Side-chain substitutions in a minibinder against a bacterial flavin reductase

The target is a bacterial flavin reductase family protein.

Target sequence: MRTLRDALGRFATGVAVVTTTSPGGRRTGVTVNSFTAVSLDPALVLWCLSERAPSVPAFLRAGRFAVNVLAAGQADLSQRFARPAPDKFAGVETCLTPSGLPALAGALAFFACRTVTTYEAGDHRLFIGEVEHFQWQEGEPLVFHGGRYRELCTMDLAMDRIGA

Starting binder sequence: SEVEKILKKLFKMAKELKKELGLTDYQLDLLLDNADYAVRKFPKDFIKAVKEKDEKKIDEYAKFIINYGGQRGVFEGKADEIQKKLKKVLLS

In silico complex, binder last:
């Protein structure tokens, strides 16, 4: 119970599916909880991928990716892209975008990025991308904490009980 | 560079294999992705193995390319022939 993974799991994150399209039109996607903002000017984001992931070569050669931030109701989509599979996009609703990168329907946010650089970091590889296009909508996020999907909740504050 | 020379040979071979074995665009792209990754992940060792015609290491690299990420099955019944051709090109 005192593993490094358990300790890292104390930090709550959102959940994202990172997608790309290879030069030959093959679509790739992978679920991560490592997405973070890096800079607003230039607009930079970061995410990490296990060096063992089947999708590493595709993301490297594509030189571009999109981040799809998942909504609370999209745990099934998260699980689909977290597992190895021959065609993760089968039956998945995507939206057309000018980027040509797969945009997952219903996601809270979409960031189309050009890969600026990558770094090998132990058993993972960091991808830093410059955001070229983005969209977002209101909604509740899918949360990951302690190895489990969670939802946000509103605290029951004493003011709610007192005042009206 | 030596990395680019090796990649040109591998990419030329992969495109020829597309014709010979009837690879789909999907299969070709995966092969190109994995070849590019293999050479760029281990550049010094890959170059040395190719220059020295180290058959054992070249066989290991051909296996790495075709099997990466557990994706050998994507090539269906063509995987063995692709692997042989990878080895042949790297030894040439």
């Amino acid at each position: 119970m005192r593993t490094l993974r358990d300790a890292l799991g104390r930090f709550a994150t959102g959940v994202a599916v990172v997608t790309t399209t290879s030069p030959g039109g093959r679509r790739t996607g992978v679920t991560v909880n490592s997405f973070t903002a890096v800079s607003l000017d230039p607009a930079l984001v970061l995410w990490c991928l296990s060096e063992r992931a089947p999708s590493v070569p595709a993301f490297l050669r594509a030189g571009r990716f999109a981040v799809n931030v998942l909504a609370a109701g999209q745990a099934d989509l998260s699980q689909r892209f977290a597992r190895p599979a021959p065609d993760k996009f089968a039956g998945v609703e995507t939206c057309l975008t000018p980027s040509g990168l797969p945009a997952l329907a219903g996601a809270l946010a979409f960031f189309a990025c050009r890969t600026v650089t990558t770094y090998e970091a132990g058993d993972h590889r960091l991808f830093i991308g410059e955001v070229e296009h983005f969209q977002w909508q209101e909604g509740e996020p899918l949360v990951f904490h302690g190895g489990r999907y969670r939802e946000l909740c509103t605290m029951d504050l004493a003011m709610d009980r007192i005042g009206a | 560079s030596e990395v680019e020379k090796i990649l040109k040979k591998l990419f030329k071979m992969a495109k020829e294999l597309k014709k010979e074995l009837g690879l789909t665009d999907y299969q070709l792209d995966l092969l190109l992705d994995n070849a590019d990754y293999a050479v760029r992940k281990f550049p010094k060792d890959f170059i040395k193995a190719v220059k020295e015609k180290d058959e054992k290491k070249i066989d290991e690299y051909a296996k790495f390319i075709i099997n990466y990420g557990g994706q050998r099955g994507v090539f269906e019944g063509k995987a063995d022939e692709i692997q042989k051709k990878l080895k042949k090109v790297l030894l040439s």

All structures and binding effects described here are computed predictions rather than measurements.

Round 1 changes binder Leu30 to Tyr, a predicted gain that becomes the running best. Both side chains lie against target Arg26, but an aromatic ring may suit arginine's flat, charged end better. The gain comes even though binder Tyr68 and Gln71 lose hydrogen bonds to the target backbone at Ala53 and Pro54, respectively.

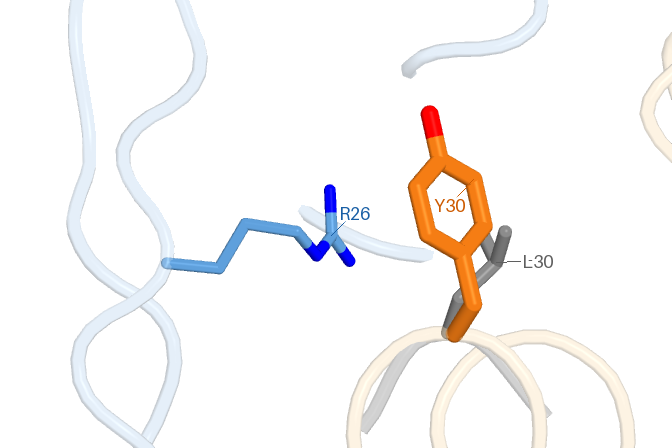
Binder Leu30 to Tyr beside target Arg26, with the old side chain gray, the new one orange and target residues blue. Throughout, dashed lines are the polar contacts of just the one model drawn; the text goes by what most predictions agree on, which may be fewer bonds.

In round 2, binder Lys41 to Arg is disfavored by the calculation and dropped. Lysine forms salt bridges with target Glu51 and Glu120, close to the positive Arg125. With arginine, the binder has no reliably predicted placement. The charge is unchanged, so the bulkier tip may be the difficulty.

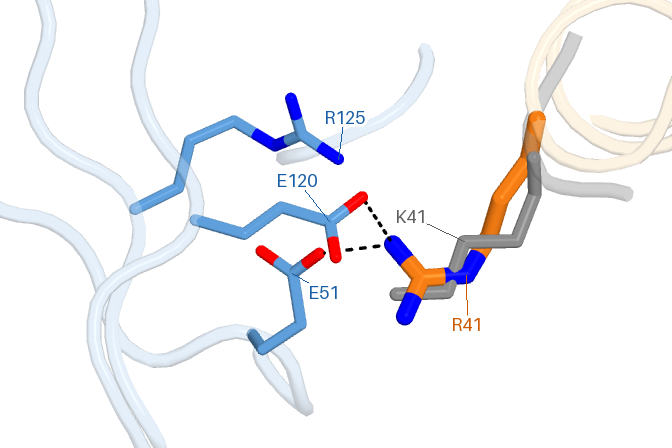
Lys41 to Arg, with target Glu51, Glu120 and Arg125.

Round 3 takes binder Asp33 to Ser, and predicted affinity is much lower. The aspartate pairs with target Arg26 and Arg61 while resting on Pro57 and Ala58. The serine variant cannot be placed with certainty and is discarded. A negative charge between these arginines probably anchors the binder's second helix.

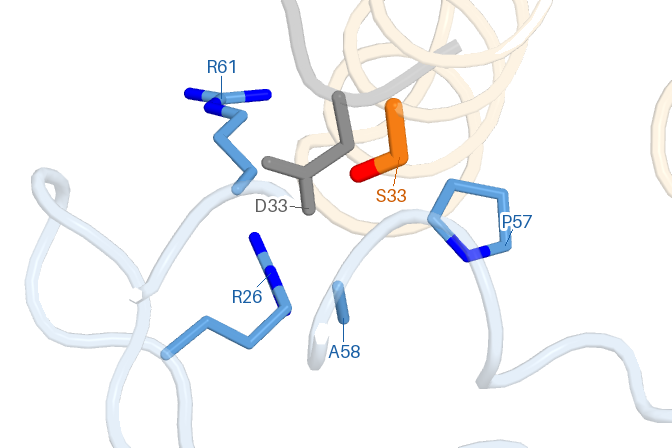
Asp33 to Ser, with target Arg26, Pro57, Ala58 and Arg61.

Binder Tyr68 to His, in round 4, gives a much better predicted binder and the new running best. From its loop, tyrosine touches target Pro57 and hydrogen-bonds to the Glu51 backbone. Histidine keeps Pro57, meets Arg52 and bonds to the Ala53 backbone instead. Binder Asp29 also gains a salt bridge with target Arg26, so the smaller ring may let the whole binder settle more closely.

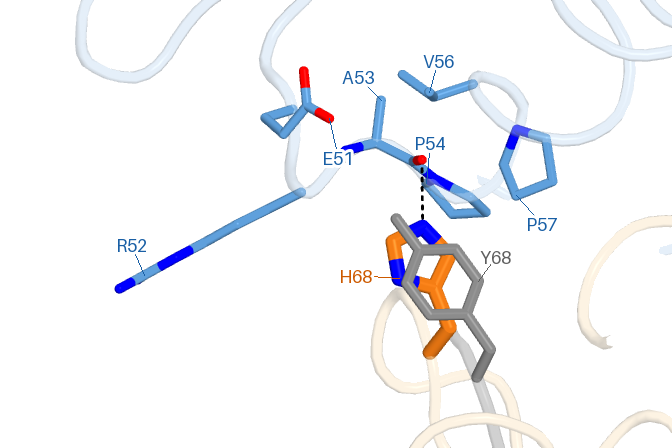
Tyr68 to His, with target Glu51, Arg52, Ala53, Pro54 and Pro57.

Round 5 changes binder Gly69 to Ser, a predicted loss, so glycine stays. Glycine only grazes target Arg52 and Pro54. Serine hydrogen-bonds to the Arg52 backbone and leans on Pro54, which binder His68 now touches too. These added contacts do not explain the loss; perhaps the loop needs glycine's backbone freedom.

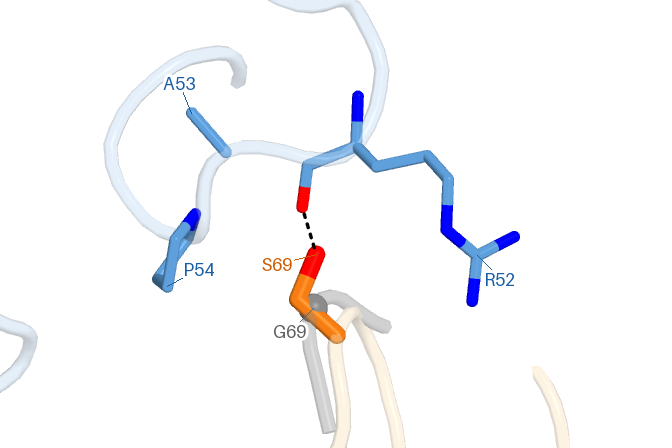
Gly69 to Ser, with target Arg52, Ala53 and Pro54.

With binder Leu32 to Glu in round 6, predicted affinity is about the same, and the running best stands. Leucine's nonpolar contact with target Arg61 becomes a salt bridge, but binder Asp29 loses its own bridge to that arginine. One ion pair seems simply to replace another.

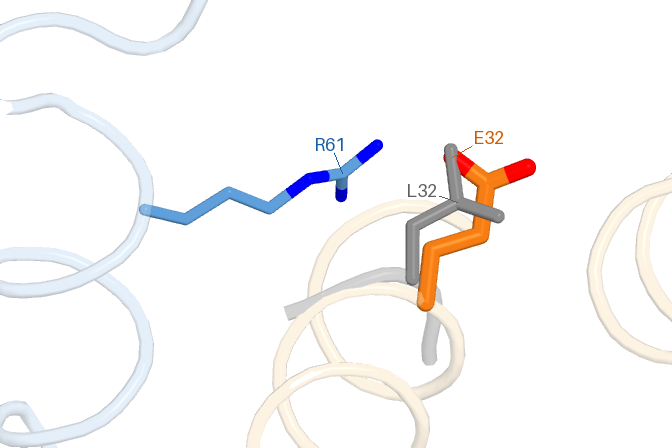
Leu32 to Glu, with target Arg61.

Round 7, binder Asp36 to Glu, brings a large predicted loss and is not kept. Aspartate rests against target Arg61, whereas the longer glutamate forms a salt bridge with it. Binder Tyr26 also gains a hydrogen bond to the target's Ala85 backbone. The contacts look attractive and leave the loss unexplained.

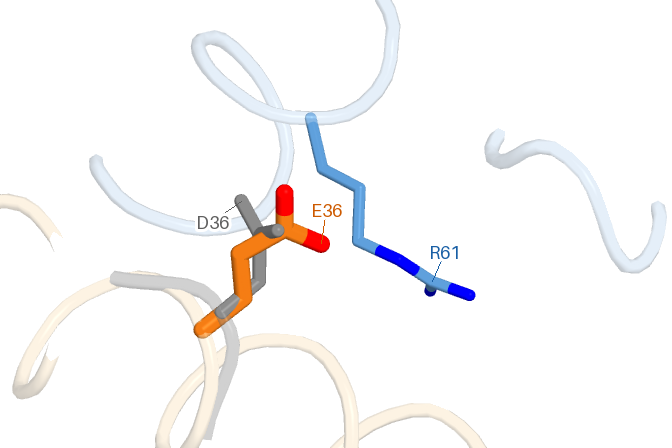
Asp36 to Glu, with target Arg61.

In round 8, binder Tyr37 to Leu is strongly disfavored by the calculation, and tyrosine remains. It covers target Val56, Pro57 and Leu60 and hydrogen-bonds to Glu51. The leucine variant yields no dependable model of the complex. This nonpolar patch with an acidic edge appears to need a broad ring, a polar tip or both.

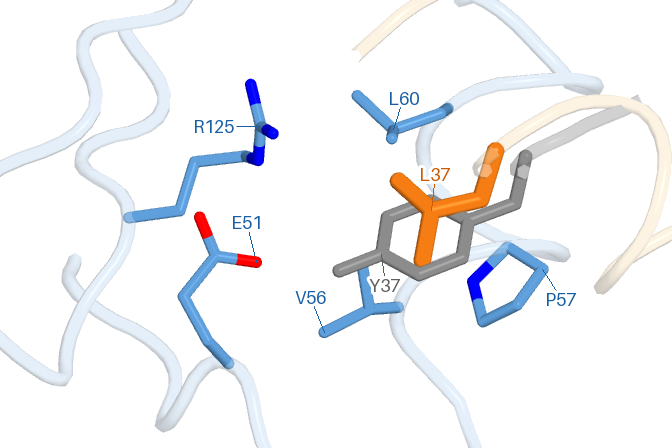
Tyr37 to Leu, with target Glu51, Val56, Pro57 and Leu60.

Round 9 changes binder Tyr26 to Leu with little predicted effect, leaving the running best in place. Tyrosine touches target Arg26 and Pro86 and hydrogen-bonds to the proline's backbone. Leucine keeps only the Arg26 contact, which suggests that reaching the Pro86 loop adds little.

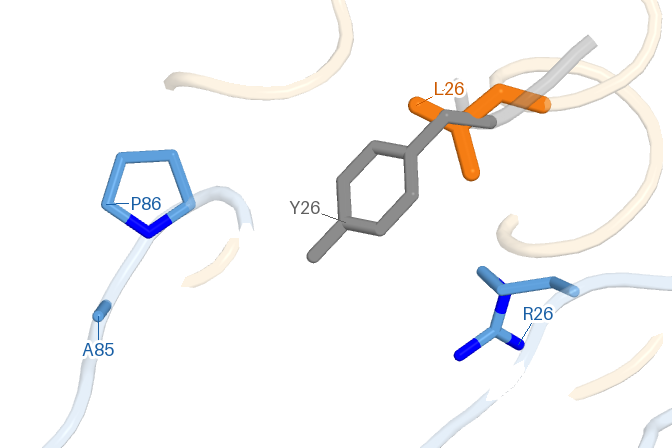
Tyr26 to Leu, with target Arg26, Ala85 and Pro86.

Binder Lys85 to Glu, in round 10, is essentially neutral in the calculation and is not adopted. Neither side chain makes a lasting contact with the target from the binder's sixth helix, which probably explains why reversing the charge is tolerated.

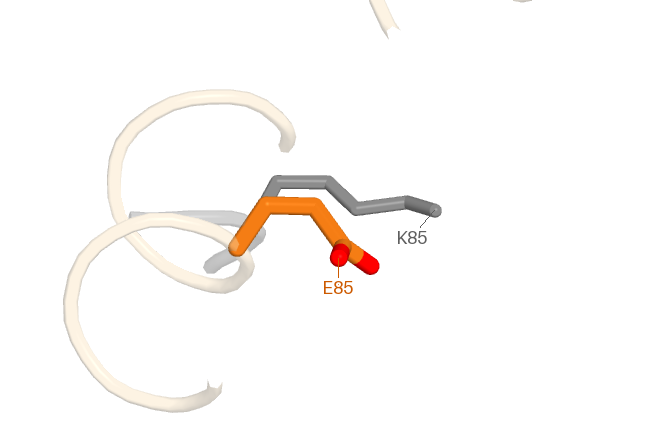
Lys85 to Glu, with no target residue near enough to draw.

Round 11 takes binder Asp29 to Leu, giving a much poorer predicted binder that is set aside. The aspartate hydrogen-bonds to target Ser22 and forms salt bridges with Arg26 and Arg61. Leucine can do neither, a likely reason why the variant's position on the target is left uncertain.

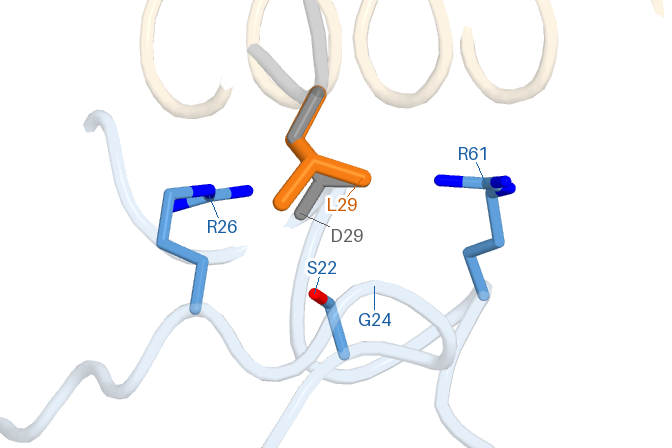
Asp29 to Leu, with the variant laid onto the earlier design's pose beside target Ser22, Gly24, Arg26 and Arg61.

In round 12, binder Gly69 to Ile produces a large predicted loss and is dropped. Glycine skims target Arg52 and Pro54, while isoleucine gives no trustworthy binding arrangement. Together with serine, this suggests that the loop has little room for a side chain or needs a shape that glycine adopts easily.

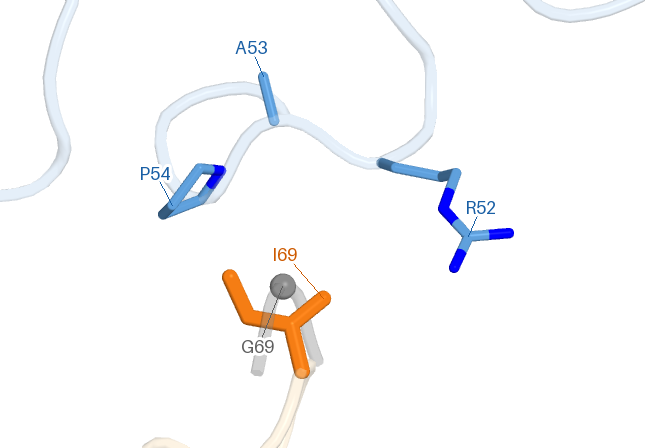
Gly69 to Ile, with target Arg52, Ala53 and Pro54.

Predicted affinity is lower for binder Asp29 to Met in round 13, so aspartate stays. Methionine lies against target Gly24 and Arg26 but gives up the Ser22 hydrogen bond and the salt bridges. Binder Leu32 also loses touch with target Arg61. As with leucine, nonpolar bulk seems a poor substitute for charge here.

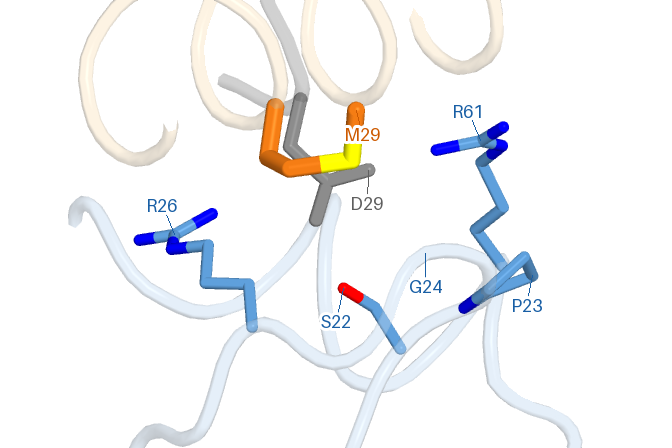
Asp29 to Met, with target Ser22, Gly24, Arg26 and Arg61.

Round 14, binder Asp33 to Met, is heavily disfavored by the calculation and discarded. Methionine merely touches target Arg61, giving up the salt bridges and the contacts with Pro57 and Ala58. Binder Asp29 loses its links to Ser22 and Arg61, and binder Leu32 also leaves Arg61. With serine faring poorly too, Asp33's charge appears to organize its neighbors.

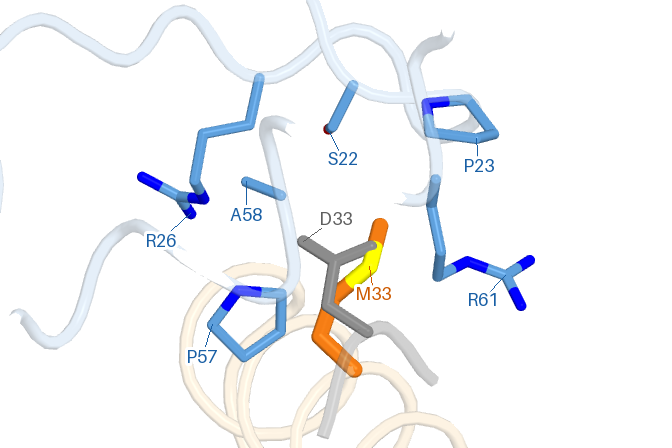
Asp33 to Met, with target Arg26, Pro57, Ala58 and Arg61.

Binder Lys41 to His, in round 15, makes a far poorer predicted binder, and lysine is retained. Histidine hydrogen-bonds to target Glu51, Glu120 and Arg125, but being mostly neutral it does not reproduce the salt bridges. Since arginine also lost ground, the site seems to suit a compact positive tip on a flexible chain.

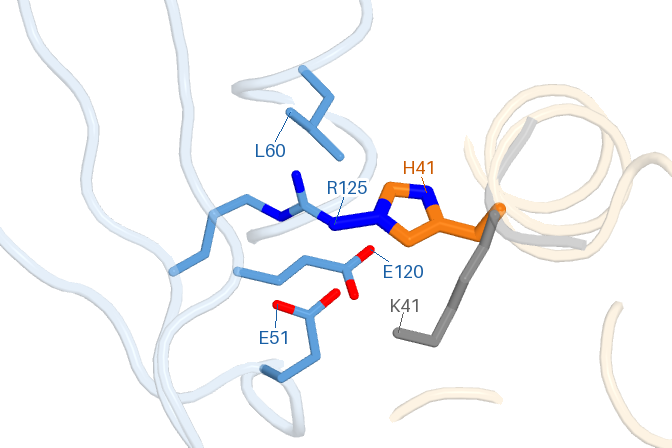
Lys41 to His, with target Glu51, Glu120 and Arg125.

Round 16 changes binder Asn34 to Leu, a predicted gain that becomes the running best. Asparagine hardly reaches target Pro57, whereas leucine sits against its ring, and binder Tyr37 gains packing against target Glu51. A nonpolar side chain plausibly suits the proline better than an amide does.

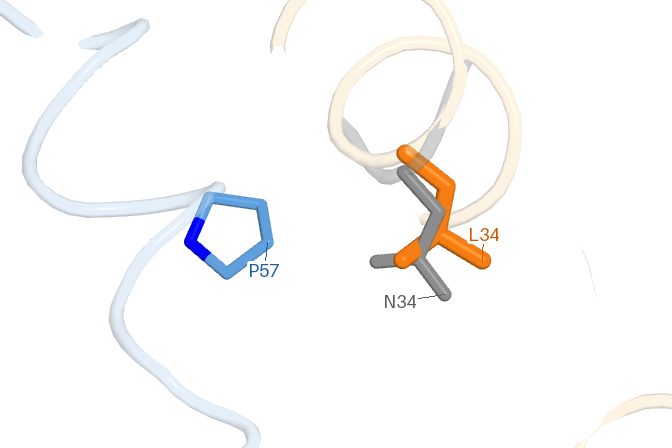
Asn34 to Leu, with target Pro57.

The best design overall carries Leu30 to Tyr, Tyr68 to His and Asn34 to Leu. It is a much better predicted binder than the start, and its interface is modelled with confidence.

Final binder sequence: SEVEKILKKLFKMAKELKKELGLTDYQLDYLLDLADYAVRKFPKDFIKAVKEKDEKKIDEYAKFIINHGGQRGVFEGKADEIQKKLKKVLLS

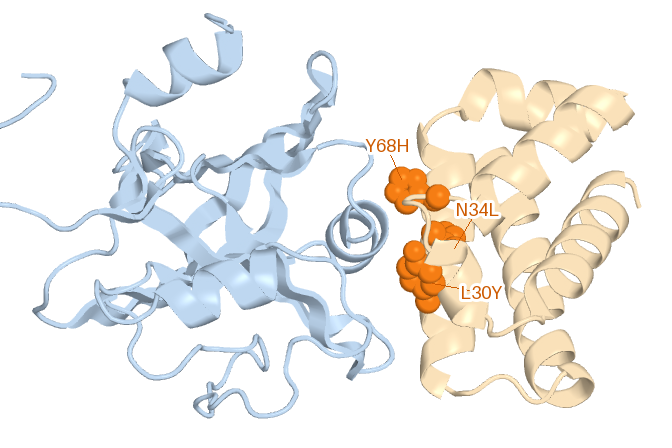
The final complex, with the target pale blue, the binder pale orange and side chains that differ from the start as orange spheres.

Against this target, the predictions favor an interface carried mainly by the binder's second helix. Aspartates at binder positions 29 and 33 meet target Arg26 and Arg61, with Tyr30 alongside Arg26. Binder Tyr37 covers the target's Val56, Pro57 and Leu60 patch and bonds to Glu51, while Leu34 adds nonpolar contact with Pro57. Binder Lys41 pairs with target Glu51 and Glu120. In the binder's loop, the calculation prefers glycine at 69 and histidine at 68, although His68 retains only its Pro57 contact in the final model.

Binder positions 26, 32 and 85 tolerate the substitutions tried. The predictions argue against uncharged replacements at 29 or 33, glutamate at 36, leucine at 37, arginine or histidine at 41, and added bulk at 69. They also caution that a new salt bridge or hydrogen bond does not by itself raise predicted affinity.